Editing a nanobody against a Bacteroidota ferredoxin subunit

The target is the ferredoxin subunit of a nitrite reductase or ring-hydroxylating dioxygenase from Bacteroidota, or possibly one domain of it.

Target sequence: MKQILASFCLLLLLSCSGDDSTNNCNYLLNVGVNTTINLNLPQFSQLMFTSNSVYIPNQGNAGIIVINAGTGLYAWDAADPNHQLTNCSLLTIEGANGKCGCSDENEYSLFTGLSVNNPLPCALKAYRVTPLSNNQYSITN

Starting nanobody, numbered sequentially along the chain: EVQLVESGGGLVQAGGSLRLSCVASGITFGRFSLAWYRQPPGNERDWVATIFGDITFYADSVKGRFTVSRDNAKNTLYLQMNSLEPEDTATYYCWDNLDNIWGQGTLVTVSS

Predicted structure:
Amino acid sequence: MKQILASFCLLLLLSCSGDDSTNNCNYLLNVGVNTTINLNLPQFSQLMFTSNSVYIPNQGNAGIIVINAGTGLYAWDAADPNHQLTNCSLLTIEGANGKCGCSDENEYSLFTGLSVNNPLPCALKAYRVTPLSNNQYSITN
Amino acid sequence: EVQLVESGGGLVQAGGSLRLSCVASGITFGRFSLAWYRQPPGNERDWVATIFGDITFYADSVKGRFTVSRDNAKNTLYLQMNSLEPEDTATYYCWDNLDNIWGQGTLVTVSS
């Protein structure tokens, strides 16, 4: 009884220690997104110009950041994908970058969705942007 | 049907090399993030490498040994794996960020 219990506890300890540091990029949820923006409206009109971006609340995990990348509009989930979603995970737009509000200060290029200071495992979660008529765009996953 | 299909896995001796391929059908790869992940036997999936356009990122454990690339004309993502170690034994998966789809995986076994 005691030796079997001790061996079982030792096996559990060995199993648990290896997995706690792994980032497998599954912190964010696959929330359905299907919305339309209209660049003729004041809140979106800056997206007509390269390097400008807007924040759309109440979509995805923490809202959506849309940027005019010159090659098209790119849409990113505004949640930092590299740790568990918390109140500080919201990316704040700083120029062409999104900066995490948590103490890690993770920062991402809105042109690529990749970290800018050092490589991080998880890119920003992307949403598809499809042009419609009359300066309208759908954002979907 | 939209699919990602990995290939190029197999058994290789430590110190050897393999090149993995991930071919998309039903979609065309663009500039957006594509990534390789791996799942060692009995463990969770680990990030390996990411590419966006020509910009590449690597996990510390594979930096300098692995190279991710893409060939848009062939609609294919590649992972060149050099100086393989037994710890690289895993099922390797490709992932497409924009469509949020995964391949079914290709097994790499590195013998000591």

All structures and binding effects described here come from computation rather than measurement.

Design 1. Editing binder asparagine 100 to serine, in CDR3, gives a predicted gain in affinity. Asn100 hydrogen-bonds to target Asn30, whereas Ser100 only grazes target Asn30 and Lys125. Losing a hydrogen bond does not explain a gain, though the smaller side chain may fit more easily. This becomes the working design.

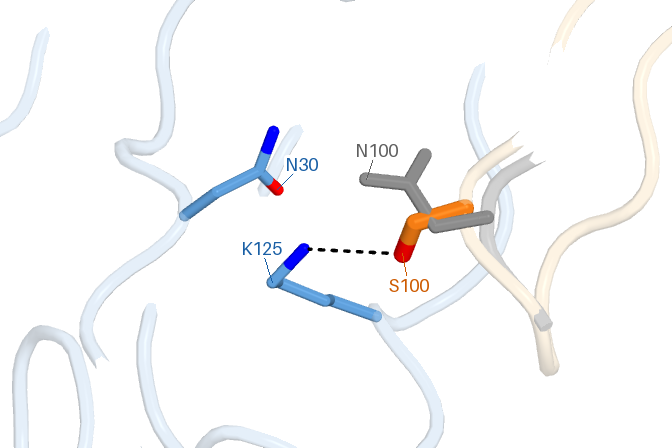
Asparagine 100 to serine, with the old side chain in gray, the new one in orange, and target Asn30 and Lys125 in blue. Here and below, any dashes link polar atoms that lie close in one sampled model; a bond that most other predictions lack is treated as absent in the text.

Design 2. With CDR3 aspartate 99 changed to isoleucine, the nanobody is predicted to bind far less tightly than the working design. Asp99 forms a salt bridge with target Arg128, which a hydrocarbon side chain cannot replace. The variant has no reliable placement on the target, so the missing polar partner is only a likely cause.

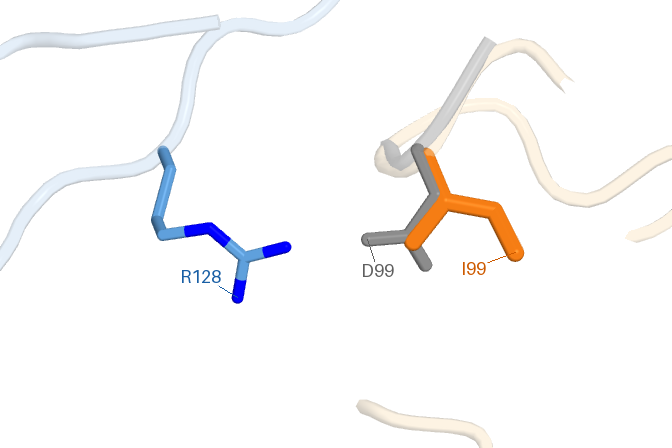
Aspartate 99 to isoleucine, with target Arg128.

Design 3. The binder receives three CDR3 edits: asparagine 97 to tyrosine, aspartate 99 to valine and serine 100 to threonine. What follows is a large predicted impairment. In the working design, Asn97 hydrogen-bonds to the backbone of target Leu124 and Ala126, and Asp99 pairs with target Arg128. The edits probably disrupt these polar contacts, but the new binding geometry is uncertain and no edit can be blamed alone.

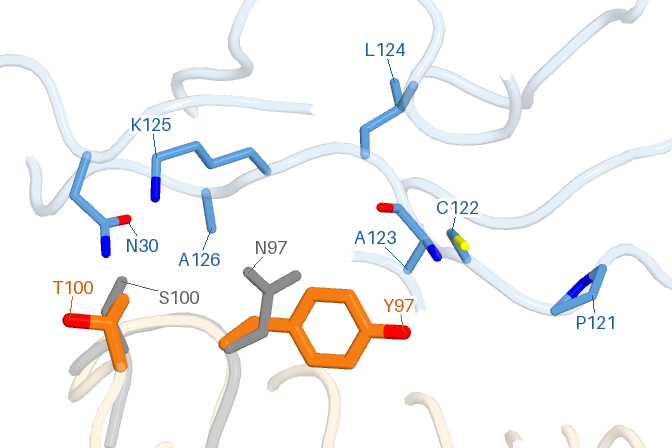
Asparagine 97 to tyrosine and serine 100 to threonine, overlaid on the earlier pose, with target Asn30 and Pro121 through Ala126.

Design 4. For leucine 98 to lysine, in CDR3, predicted affinity is greatly diminished. Leu98 rests against target Arg128. Lysine would bring a positive charge beside that arginine, so repulsion is plausible, although no dependable model of the complex shows it.

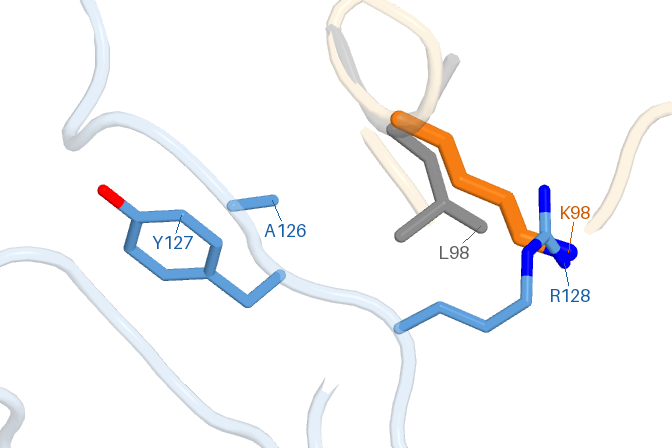
Leucine 98 to lysine, overlaid on the earlier pose, with target Ala126, Tyr127 and Arg128.

Design 5. Think of phenylalanine 32 to tryptophan, in CDR1, as a large downgrade to predicted binding. Both rings lie against target Tyr74, Trp76 and Ala126, so the contacts leave the loss unexplained. The indole may be too bulky for this site.

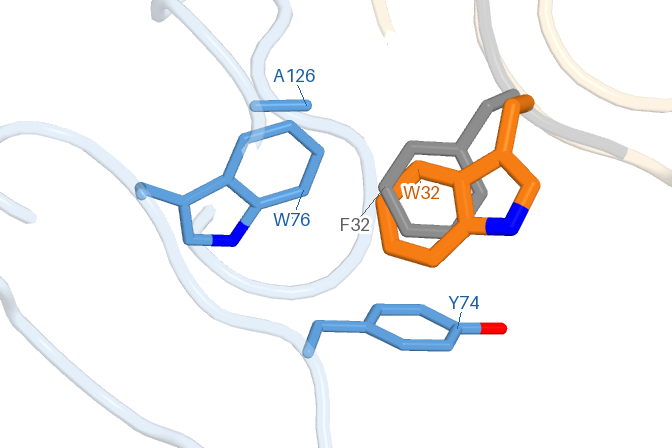
Phenylalanine 32 to tryptophan, with target Tyr74, Trp76 and Ala126.

Design 6. Editing threonine 50 to isoleucine, in CDR2, gives a large computed loss in affinity. Thr50 brushes target Leu114 and Pro121, while Ile50 presses against Pro121. Closer contact need not help: the larger side chain may crowd the interface.

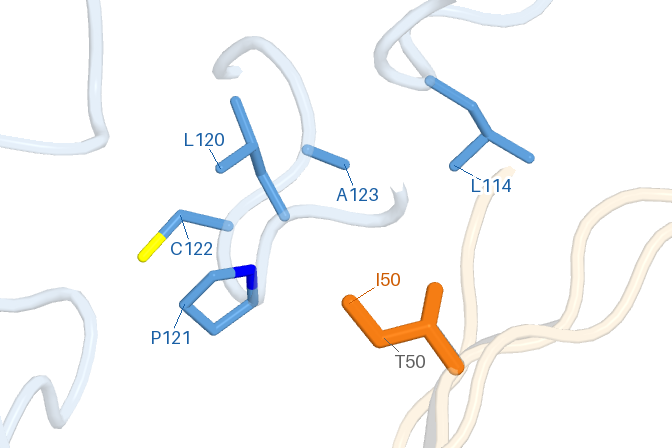
Threonine 50 to isoleucine, with target Leu114 and Leu120 through Ala123.

Design 7. With CDR2 phenylalanine 52 changed to glutamine, the complex is predicted to be far weaker than that of the working design. Phe52 covers target Thr112 and Leu114. The variant cannot be positioned with confidence, but a flexible polar amide is probably a poor substitute for the ring on this largely nonpolar patch.

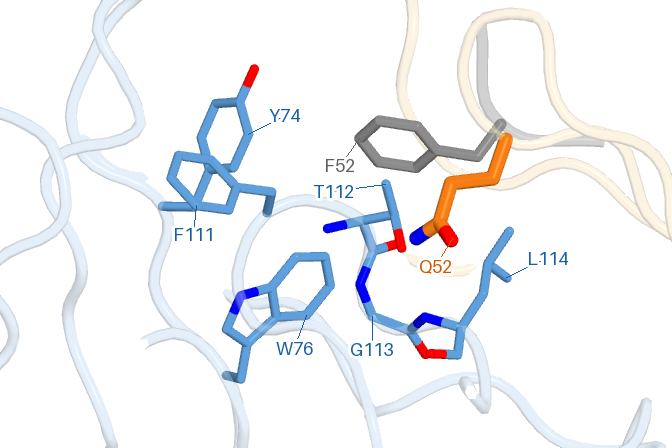
Phenylalanine 52 to glutamine, overlaid on the earlier pose, with target Tyr74, Trp76 and Phe111 through Leu114.

Design 8. Changing serine 100 to valine, in CDR3, severely impairs predicted binding. Ser100 makes only glancing contact with target Asn30 and Lys125, and the contacts of Val100 are uncertain. Since both serine and asparagine fare better, this position may favor polarity or disfavor branching next to the backbone.

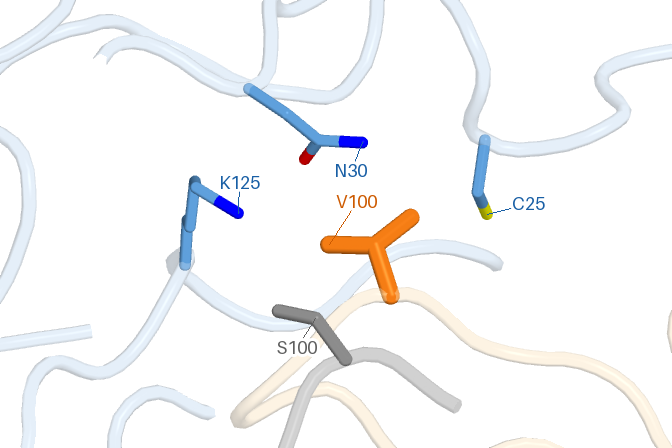
Serine 100 to valine, with target Cys25, Asn30 and Lys125.

Design 9. For serine 33 to alanine, in CDR1, modelled affinity is sharply diminished. Light contact with target Thr112 and Ala123 becomes light contact with Leu114 and Ala123, and binder Trp47 loses its packing against target Leu120. These modest shifts hardly account for so large a loss, though the hydroxyl may help shape the binder's surface.

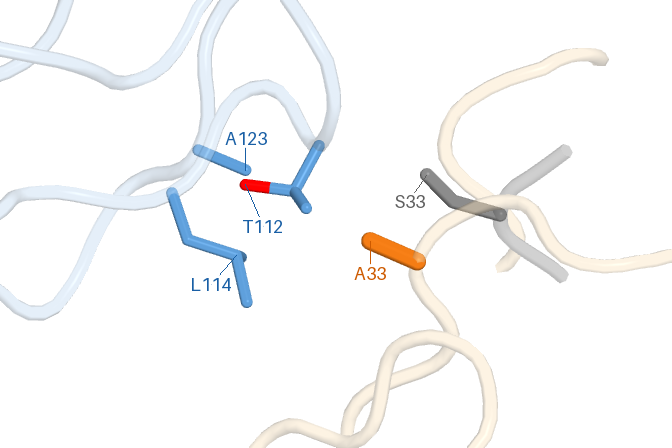
Serine 33 to alanine, with target Thr112, Leu114 and Ala123.

Design 10. Think of phenylalanine 32 to tyrosine as an upgrade to predicted binding. The ring keeps its place against target Tyr74, Trp76 and Ala126, and the backbone of binder Arg31 gains a hydrogen bond to Tyr74. Meanwhile, binder Trp47 and Phe57 lose their packing against target Leu120 and Ser115, respectively, and binder Asn97 loses its bond to target Ala126. Tyrosine may seat CDR1 more favorably without the bulk of tryptophan. The working design now carries Tyr32 and Ser100.

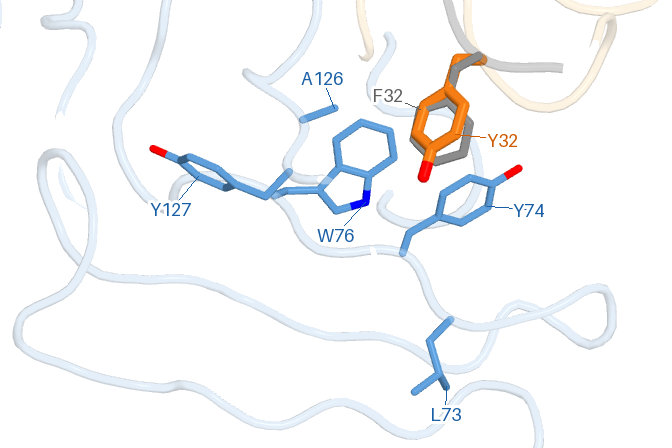
Phenylalanine 32 to tyrosine, with target Leu73, Tyr74, Trp76, Ala126 and Tyr127.

Design 11. Editing arginine 31 to lysine, in CDR1, gives a predicted loss in affinity. The hydrogen bond from its backbone to target Tyr74 survives, but the packing against that residue does not. Because the charge is unchanged, arginine's reach and flat guanidinium group probably matter.

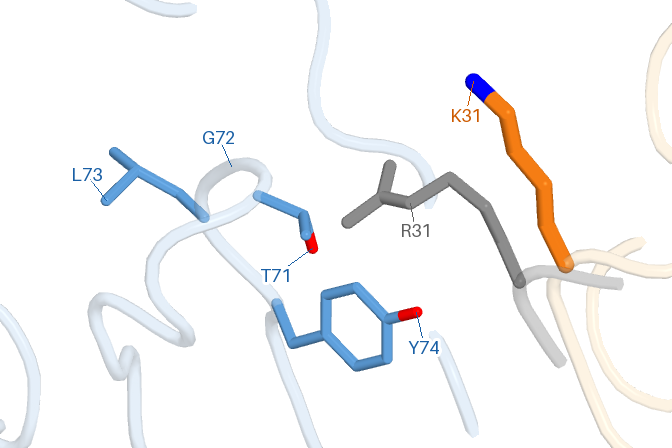
Arginine 31 to lysine, with target Thr71 through Tyr74.

Design 12. A variant combining leucine 34 to asparagine in CDR1 with isoleucine 55 to valine and phenylalanine 57 to leucine in CDR2 is predicted to bind more tightly than the working design. Residue 34 has no persistent target contact before or after. The smaller Val55 still meets target Leu114, and Leu57 still meets Leu114 and Pro119. In the binder's framework, Tyr37 gains a hydrogen bond to the backbone of target Pro121, and Trp47 regains target Leu120. Trimming CDR2 may let the framework settle closer, but the contributions cannot be separated. All three edits enter the working design.

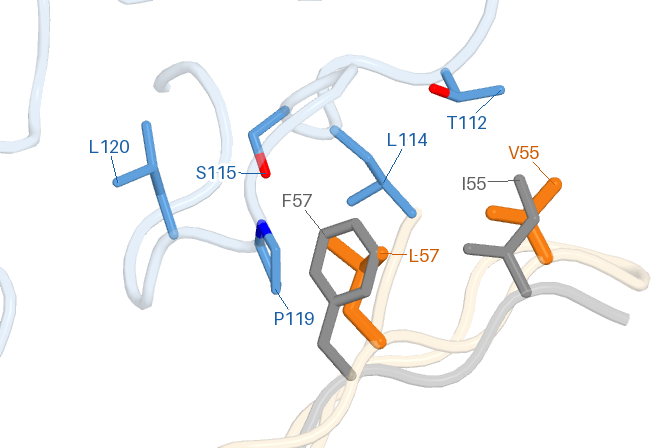
Phenylalanine 57 to leucine and isoleucine 55 to valine, with target Thr112, Leu114, Ser115, Pro119 and Leu120.

Design 13. The binder receives three reversions: tyrosine 32 to phenylalanine, valine 55 to isoleucine and leucine 57 to phenylalanine. What follows is a large predicted impairment. Each position keeps its partners, Phe57 adds target Ser115, and binder Asn97 recovers its bond to target Ala126. However, binder Arg31 loses its hydrogen bond to the backbone of target Leu73, along with its bond and packing to Tyr74. This suggests, as in design 10, that Tyr32 helps position its neighbor, although the CDR2 edits may also contribute.

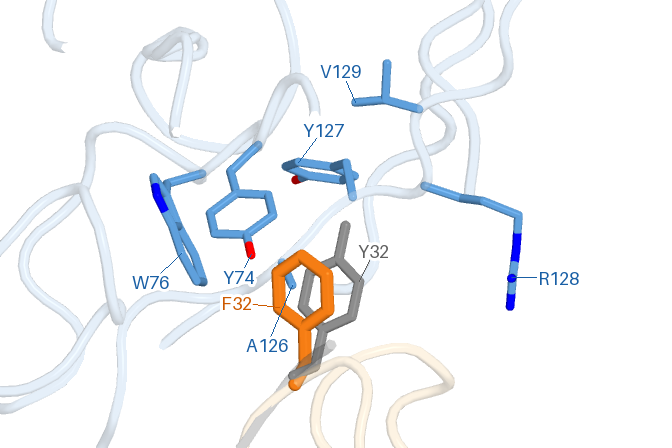
Tyrosine 32 to phenylalanine, with target Tyr74, Trp76 and Ala126 through Val129.

Design 14. For arginine 31 to lysine, phenylalanine 52 to valine and leucine 57 to valine together, computed affinity is greatly diminished. Lys31 still lies against target Tyr74 but lacks the hydrogen bonds of Arg31. Val52 loses the contact Phe52 now makes with Tyr74, and Val57 no longer reaches target Leu114. Binder Trp47 replaces Tyr37 in bonding to target Pro121, while binder Asn97 and Leu98 gain contacts with target Ala126 and Tyr127, respectively. These gains apparently cannot offset what the shorter side chains give up.

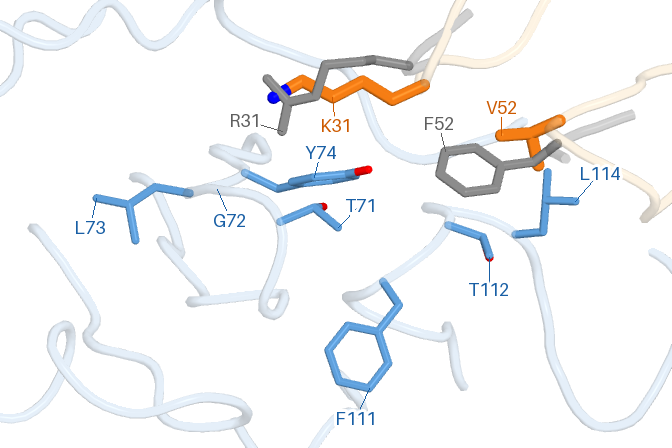
Phenylalanine 52 to valine and arginine 31 to lysine, with target Thr71 through Tyr74, Phe111, Thr112 and Leu114.

Design 15. Think of aspartate 99 to asparagine as a roughly neutral edit for predicted binding. The salt bridge with target Arg128 becomes a hydrogen bond. Set beside the isoleucine of design 2, this suggests that a polar partner matters more here than a negative charge. The working design keeps Asp99.

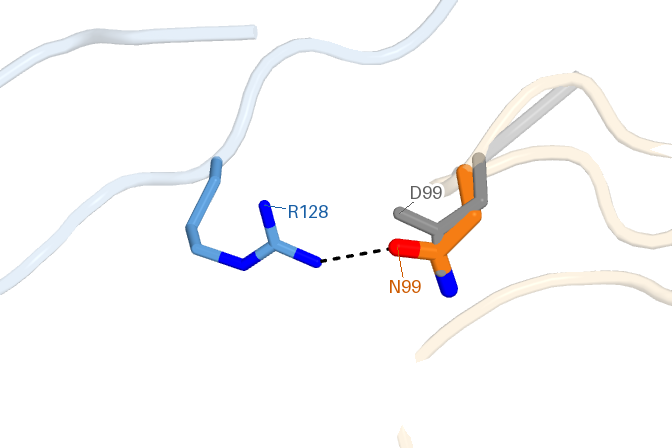
Aspartate 99 to asparagine, with target Arg128.

Design 16. Editing arginine 31 to glycine, tyrosine 32 to aspartate and phenylalanine 52 to isoleucine gives a large predicted loss in affinity. Gly31 scarcely reaches target Tyr74 and lacks the earlier hydrogen bonds. Asp32 retains only target Trp76, and Ile52 retains only target Thr112 and Leu114. All three positions give up packing against Tyr74, a plausible shared cause.

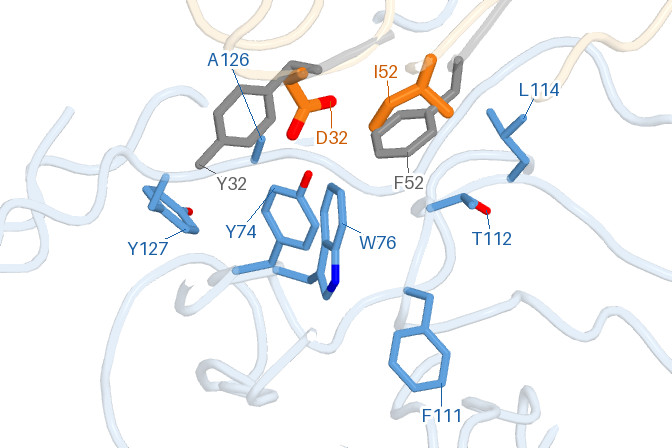
Tyrosine 32 to aspartate and phenylalanine 52 to isoleucine, with target residues including Tyr74, Trp76, Thr112, Leu114 and Ala126.

The best overall is design 12, which carries Tyr32, Asn34, Val55, Leu57 and Ser100. It is predicted to bind far better than the starting nanobody, and its interface is modelled with confidence.

Final sequence: EVQLVESGGGLVQAGGSLRLSCVASGITFGRYSNAWYRQPPGNERDWVATIFGDVTLYADSVKGRFTVSRDNAKNTLYLQMNSLEPEDTATYYCWDNLDSIWGQGTLVTVSS

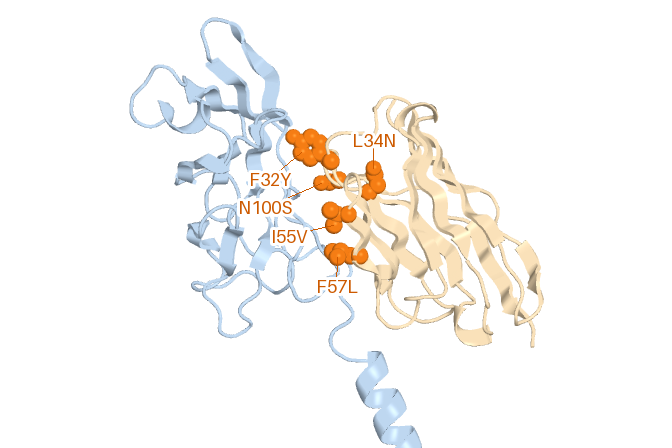
The final complex, with the target in pale blue, the binder in pale orange, and side chains that differ from the start as orange spheres.

The predictions favor a binder that surrounds target Tyr74 with Arg31, Tyr32 and Phe52, and covers target Leu114 with Phe52 and the aliphatic Val55 and Leu57, the last two favored as a set with Asn34. At target Arg128, they favor leucine at binder position 98 and aspartate or asparagine at 99. Binder Tyr37 and Asn97 bond to the target backbone and Trp47 covers target Leu120 and Pro121, though none of these is tested alone. Small hydroxyl-bearing side chains suit binder positions 33, 50 and 100. The edits to avoid, by these predictions, are lysine at 31 or 98, tryptophan at 32, loss of the ring at 52, and nonpolar replacements at 33, 50, 99 or 100.